Biochemist: The target is the putative septation protein SpoVG: MEVTDVRLRKVLTDGRMKAIASITLDNEFVVHDIRVIDGNAGLFVAMPSKRTPDGDFRDIAHPINAETRNKFQEAVLYAYYLNEEEVEQLEEVVEEAIV

The starting nanobody, numbered sequentially rather than by an antibody scheme, is: DVQLVESGGGLVQPGGSLRLSCAASGFTIRNNIMGWFRQAPGKEREFIGAINVGSGIKFYAISEKGRFTISRDNSKNTLYLQMNSLRPEDTAVYYCAKIRIELALRRYTVDYWGQGTLVTVSS

Structural biologist: The structures are computed, not measured, so every effect on binding is a prediction.

Biochemist: What do the binder mutations I29→L, I101→L and E102→N do to the strength of the complex?

Structural biologist: They're predicted to weaken it greatly, so the starting design remains our baseline. Binder I101, in CDR3, lies against target Y78, Y81 and L82, while I29 and E102 make no lasting contact. The mutant can't be placed reliably, leaving the cause unclear.

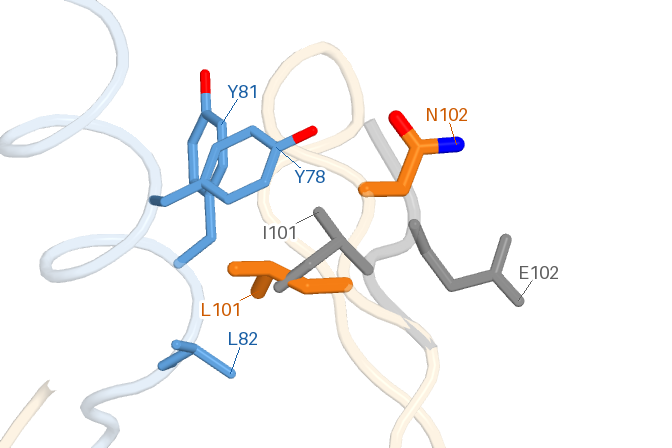
I101→L and E102→N overlaid on the earlier pose, with old side chains gray, new ones orange, and target Y78, Y81 and L82 blue. These views use one predicted model apiece and draw its polar contacts as dashes; a bond that most other predictions lack is treated as absent in the text.

Biochemist: Would I57→Q, R106→F and R107→V hurt how this binder sticks?

Structural biologist: Yes, they're predicted to hurt badly. In the baseline, I57 meets target V3, R106 rests on target L43 and Y81, and R107 grazes that tyrosine. Glutamine may suit a valine neighbor poorly, but no convincing pose emerges to check that.

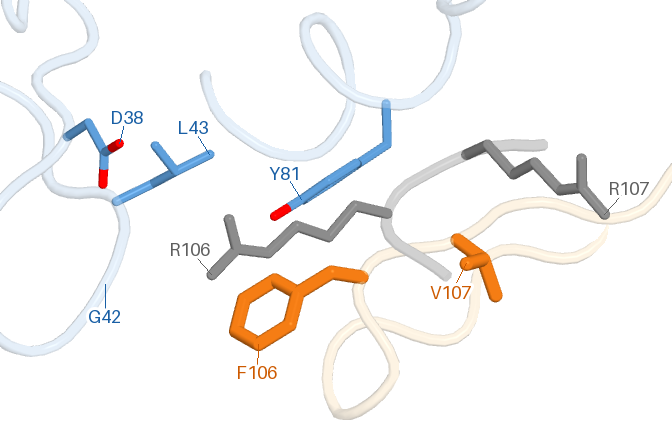
R106→F and R107→V with target D38, G42, L43 and Y81.

Biochemist: Predict which way E102→D, Y108→R and V110→I shift affinity.

Structural biologist: Sharply upward in the prediction, making this the new baseline. Binder Y108 lies against target L82 and E84; arginine instead leans on target Y81 and L82 and hydrogen-bonds to the L82 backbone. Binder A50 also gains target L82, and L103 gains target L77 and Y78. Positions 102 and 110 have no stable contact either way, so arginine is the plausible contributor, though it isn't tested alone.

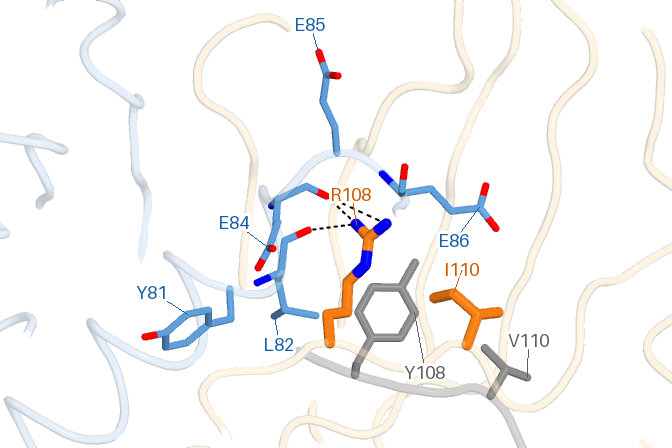
Y108→R and V110→I with target Y81, L82, E84, E85 and E86.

Biochemist: Briefly: R30→S, N31→T and I101→V, and binding?

Structural biologist: Little predicted effect, so the baseline stands. Neither CDR1 position engages the target. The shorter valine gives up target Y81 but keeps Y78 and L82, which seems sufficient here.

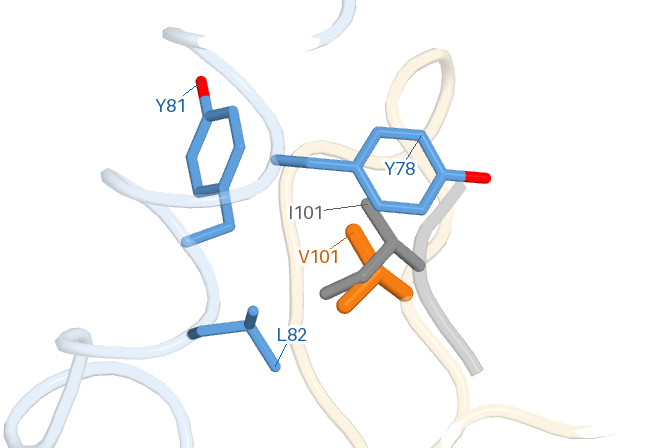
I101→V with target Y78, Y81 and L82.

Biochemist: What do N31→T, G54→E and I101→V do to the complex's strength?

Structural biologist: Nothing notable is predicted, and they aren't kept. Valine again loses only target Y81, while binder positions 31 and 54 form no persistent contacts before or after.

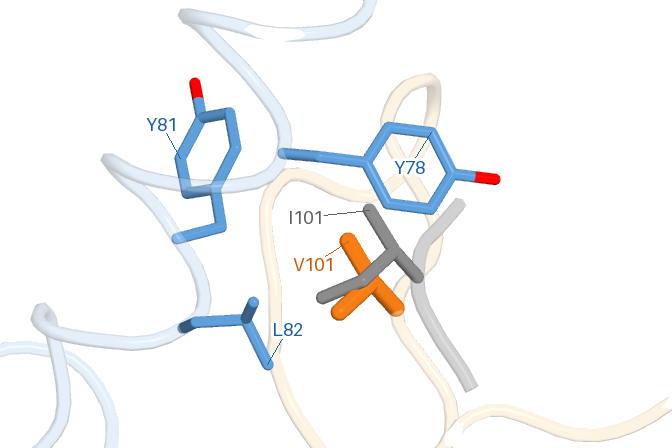
Target Y78, Y81 and L82 around I101→V.

Biochemist: Would I33→W, A50→Q and F59→L hurt binding?

Structural biologist: Yes, a severe loss is expected. Binder F59 spans target V6, A75, Y78, A79 and L82, bridging strand and helix, with I33 on target Y78 and A50 on target L82. Shrinking the central residue while enlarging the others could spoil that hydrophobic fit, although the mutant yields no trustworthy pose.

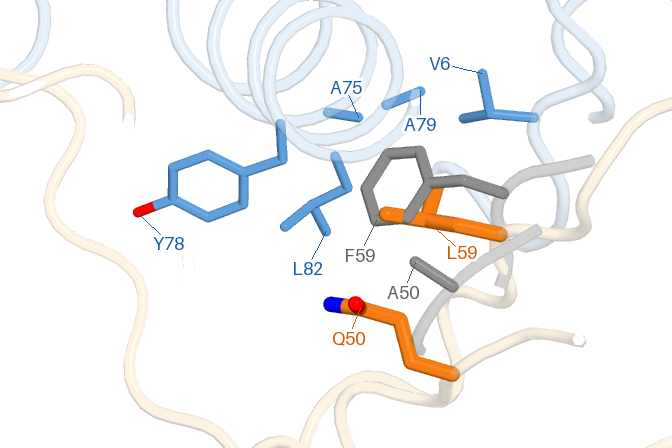
F59→L and A50→Q with target V6, A75, Y78, A79 and L82.

Biochemist: In which direction do K58→H, T109→D and I110→V move affinity?

Structural biologist: Neither; predicted affinity is about unchanged, and the baseline stays. Histidine preserves lysine's hydrogen bonds to target T4 and V6, which run between backbones and need no particular side chain. Binder positions 109 and 110 remain unengaged.

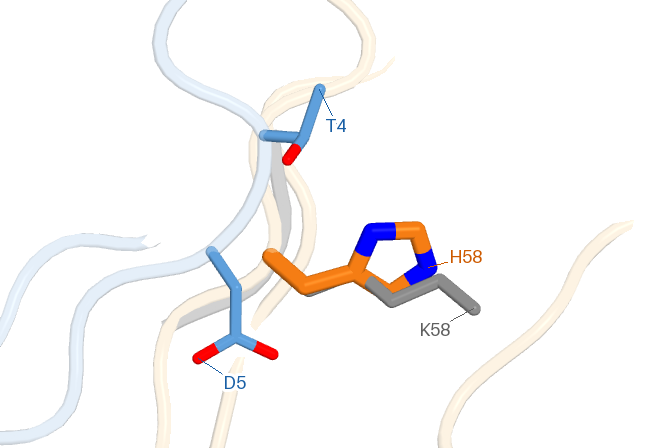
K58→H with target T4 and D5.

Biochemist: In short: G56→E, I99→V and T109→P, and binding?

Structural biologist: Heavily impaired, by prediction. Baseline G56 brushes target T4, I99 touches target L82, and T109 has no regular partner. Replacing glycine or adding proline could distort the loops, and valine could loosen the packing, but there's no dependable pose to distinguish these ideas.

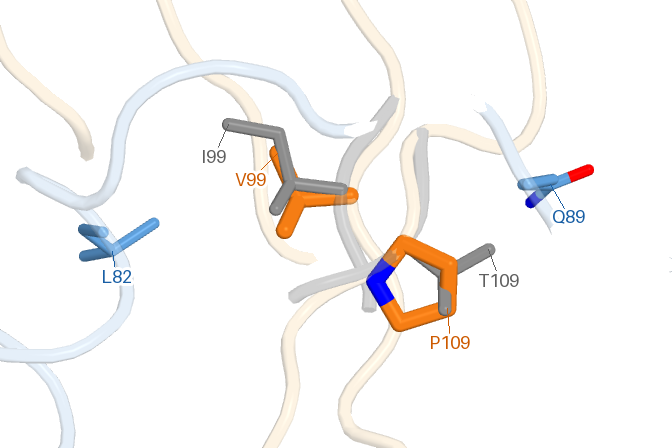
I99→V and T109→P overlaid on the earlier pose, with target L82 and Q89.

Biochemist: What happens to the complex with K58→I, I101→L and L103→P?

Structural biologist: It's predicted to become much weaker. Binder L103 covers target E74, L77, Y78 and Y81, whereas proline only skims the tyrosines. The binder shifts, and its I33 leaves target Y78. Positions 58 and 101 keep their contacts, so proline is my suspect, though unproven.

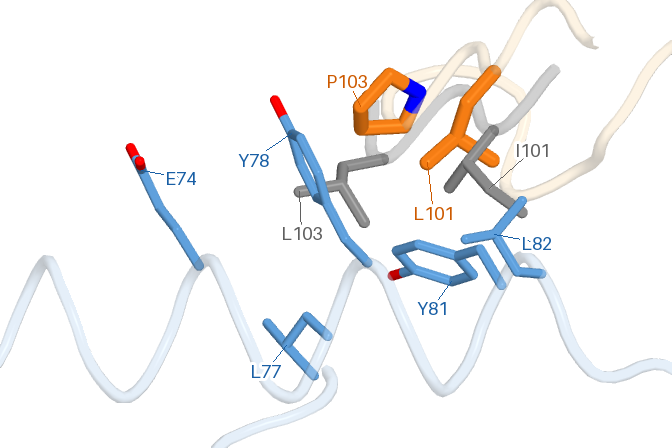
I101→L and L103→P with target E74, L77, Y78, Y81 and L82.

Biochemist: Would L103→V, R107→H and R108→S hurt the binder's grip?

Structural biologist: Yes, they're predicted to hurt. Valine scarcely reaches target Y78 and Y81, and binder A50 loses target L82. Histidine, like the arginine it replaces, makes only glancing contact. Serine retains target L82 packing and trades that backbone hydrogen bond for ones with target Y81 and E84, apparently too little compensation for the lost packing.

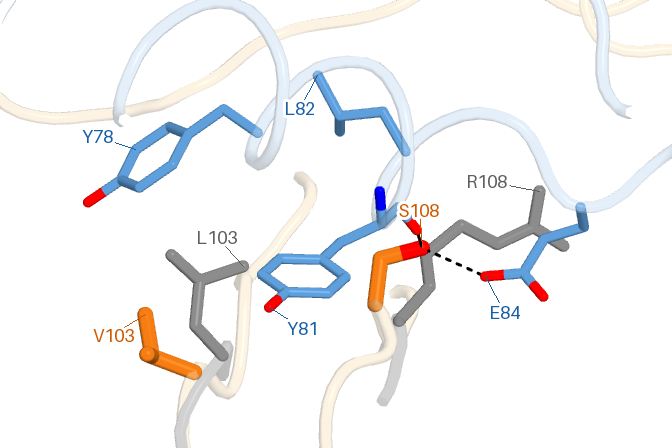
R108→S and L103→V, the old binder overlaid on the new pose, with target Y78, Y81, L82 and E84.

Biochemist: Predict the affinity shift for V53→A, G54→E and I101→L.

Structural biologist: Upward; computed affinity rises, and this mutant becomes the baseline. The contacts don't explain it. Positions 53 and 54 lack stable partners throughout, and leucine meets the same target Y78, Y81 and L82. The binder even loses A50 against target L82, L103 against target L77, and E64's salt bridge to target R7. I101→L also appears in two much poorer mutants, so context seems to matter.

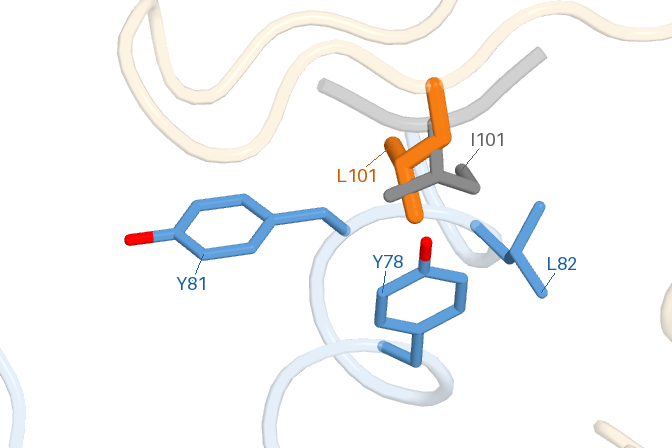
I101→L with target Y78, Y81 and L82.

Biochemist: Briefly: K58→R, F59→I and R108→N, and binding?

Structural biologist: Greatly impaired in the model. Isoleucine keeps target A79 and L82 but loses V6, A75 and Y78. Baseline R108 contacts target L82 and E84 and hydrogen-bonds to both backbones; asparagine bonds only to target Y81's backbone. R58 keeps its backbone pairing and adds a salt bridge to target D5 and a hydrogen bond to target N27, while binder I57 also reaches D5. Those gains apparently can't cover the losses.

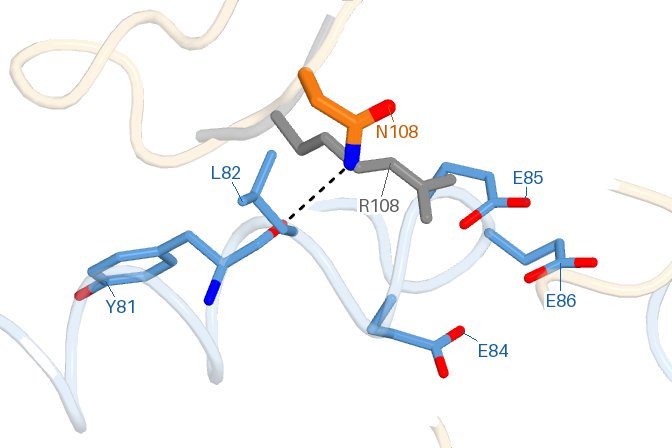
R108→N with target Y81, L82, E84, E85 and E86.

Biochemist: What do L101→V, L103→W and R107→K do to binding strength?

Structural biologist: They cut it steeply in the prediction, for no reason evident in the contacts. Valine retains leucine's partners, and lysine newly grazes target Y81 and E84. Tryptophan keeps target Y78 and Y81, adds E74 and L77, and hydrogen-bonds to Y78. More contact needn't mean a better fit.

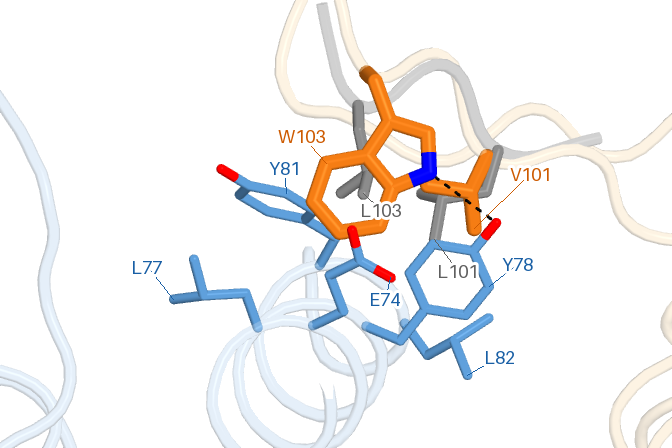
L103→W and L101→V with target E74, L77, Y78, Y81 and L82.

Biochemist: Would I57→S, K58→M and R108→K hurt how it sticks?

Structural biologist: Yes, the expected damage is large, with no credible pose. Serine may lose isoleucine's hydrophobic contact with target V3, and lysine may not reproduce arginine's hydrogen bonds to target L82 and E84. Methionine could in principle preserve the backbone pairing with target T4 and V6.

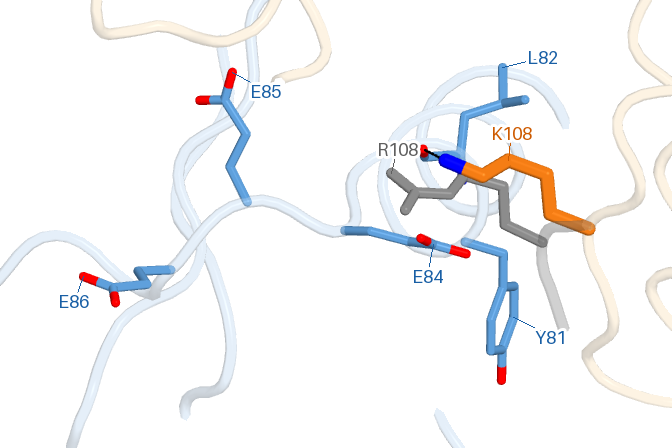
R108→K with target Y81, L82, E84, E85 and E86.

Biochemist: Which way does affinity go with I57→N, L101→D and R106→Y?

Structural biologist: Far downward, by prediction. Baseline I57 sits on target V3, R106 on target Y81, and L101 among target Y78, Y81 and L82. Burying aspartate's charge there is probably costly, but the mutant's placement is too uncertain to assign blame.

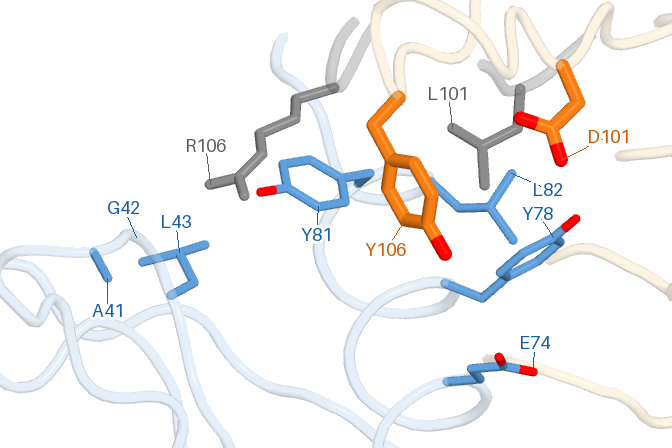
R106→Y and L101→D overlaid on the earlier pose, with target residues including L43, Y78, Y81 and L82.

Biochemist: In brief: N52→R, G56→D and K58→E, and binding?

Structural biologist: Predicted to suffer greatly. Arginine retains asparagine's contact with target Y78 and adds a salt bridge to target E74, while aspartate loses glycine's faint touch on target T4. Glutamate preserves the backbone pairing but puts negative charge near target D5, which binder Y60 now also touches. Repulsion may outweigh the gains.

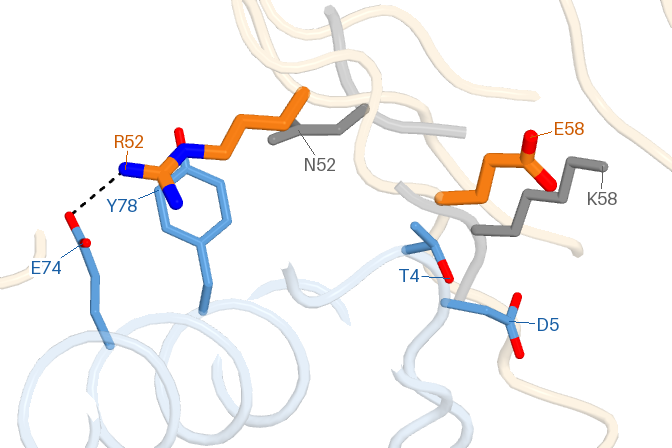
K58→E and N52→R with target T4, D5, E74 and Y78.

Biochemist: Which design comes out best?

Structural biologist: The one carrying E102→D, Y108→R and V110→I, plus V53→A, G54→E and I101→L. It's predicted to bind far better than the start, with moderate confidence in its interface: DVQLVESGGGLVQPGGSLRLSCAASGFTIRNNIMGWFRQAPGKEREFIGAINAESGIKFYAISEKGRFTISRDNSKNTLYLQMNSLRPEDTAVYYCAKIRLDLALRRRTIDYWGQGTLVTVSS

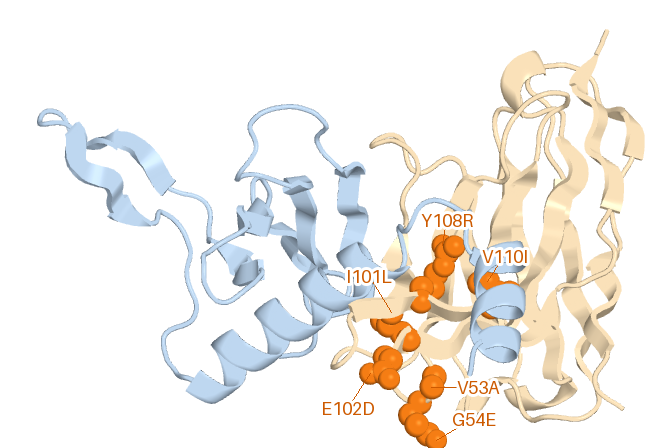
The whole final complex, target pale blue and binder pale orange, with side chains that differ from the start as orange spheres.

Biochemist: So what does this target want from a binder?

Structural biologist: The predictions favor hydrophobic coverage of the target helix at Y78, Y81 and L82. On the binder, that means aromatic F59, leucine at 103, isoleucines at 33 and 99, and an aliphatic residue at 101, where leucine, isoleucine or valine can serve depending on context. Binder 58 and 60 pair by backbone with the target strand at T4, V6 and L8, beside hydrophobic I57 on target V3. Lysine or histidine suits 58, and arginine at 108 reaches the backbone of target L82 and E84.

Mutations come in groups here, so individual warnings are inferences. Still, the predictions disfavor mutants that shrink F59, make 57 polar, put acids at 58 or 101, introduce CDR3 prolines, or replace L103 or R108. New salt bridges don't rescue the mutants that gain them.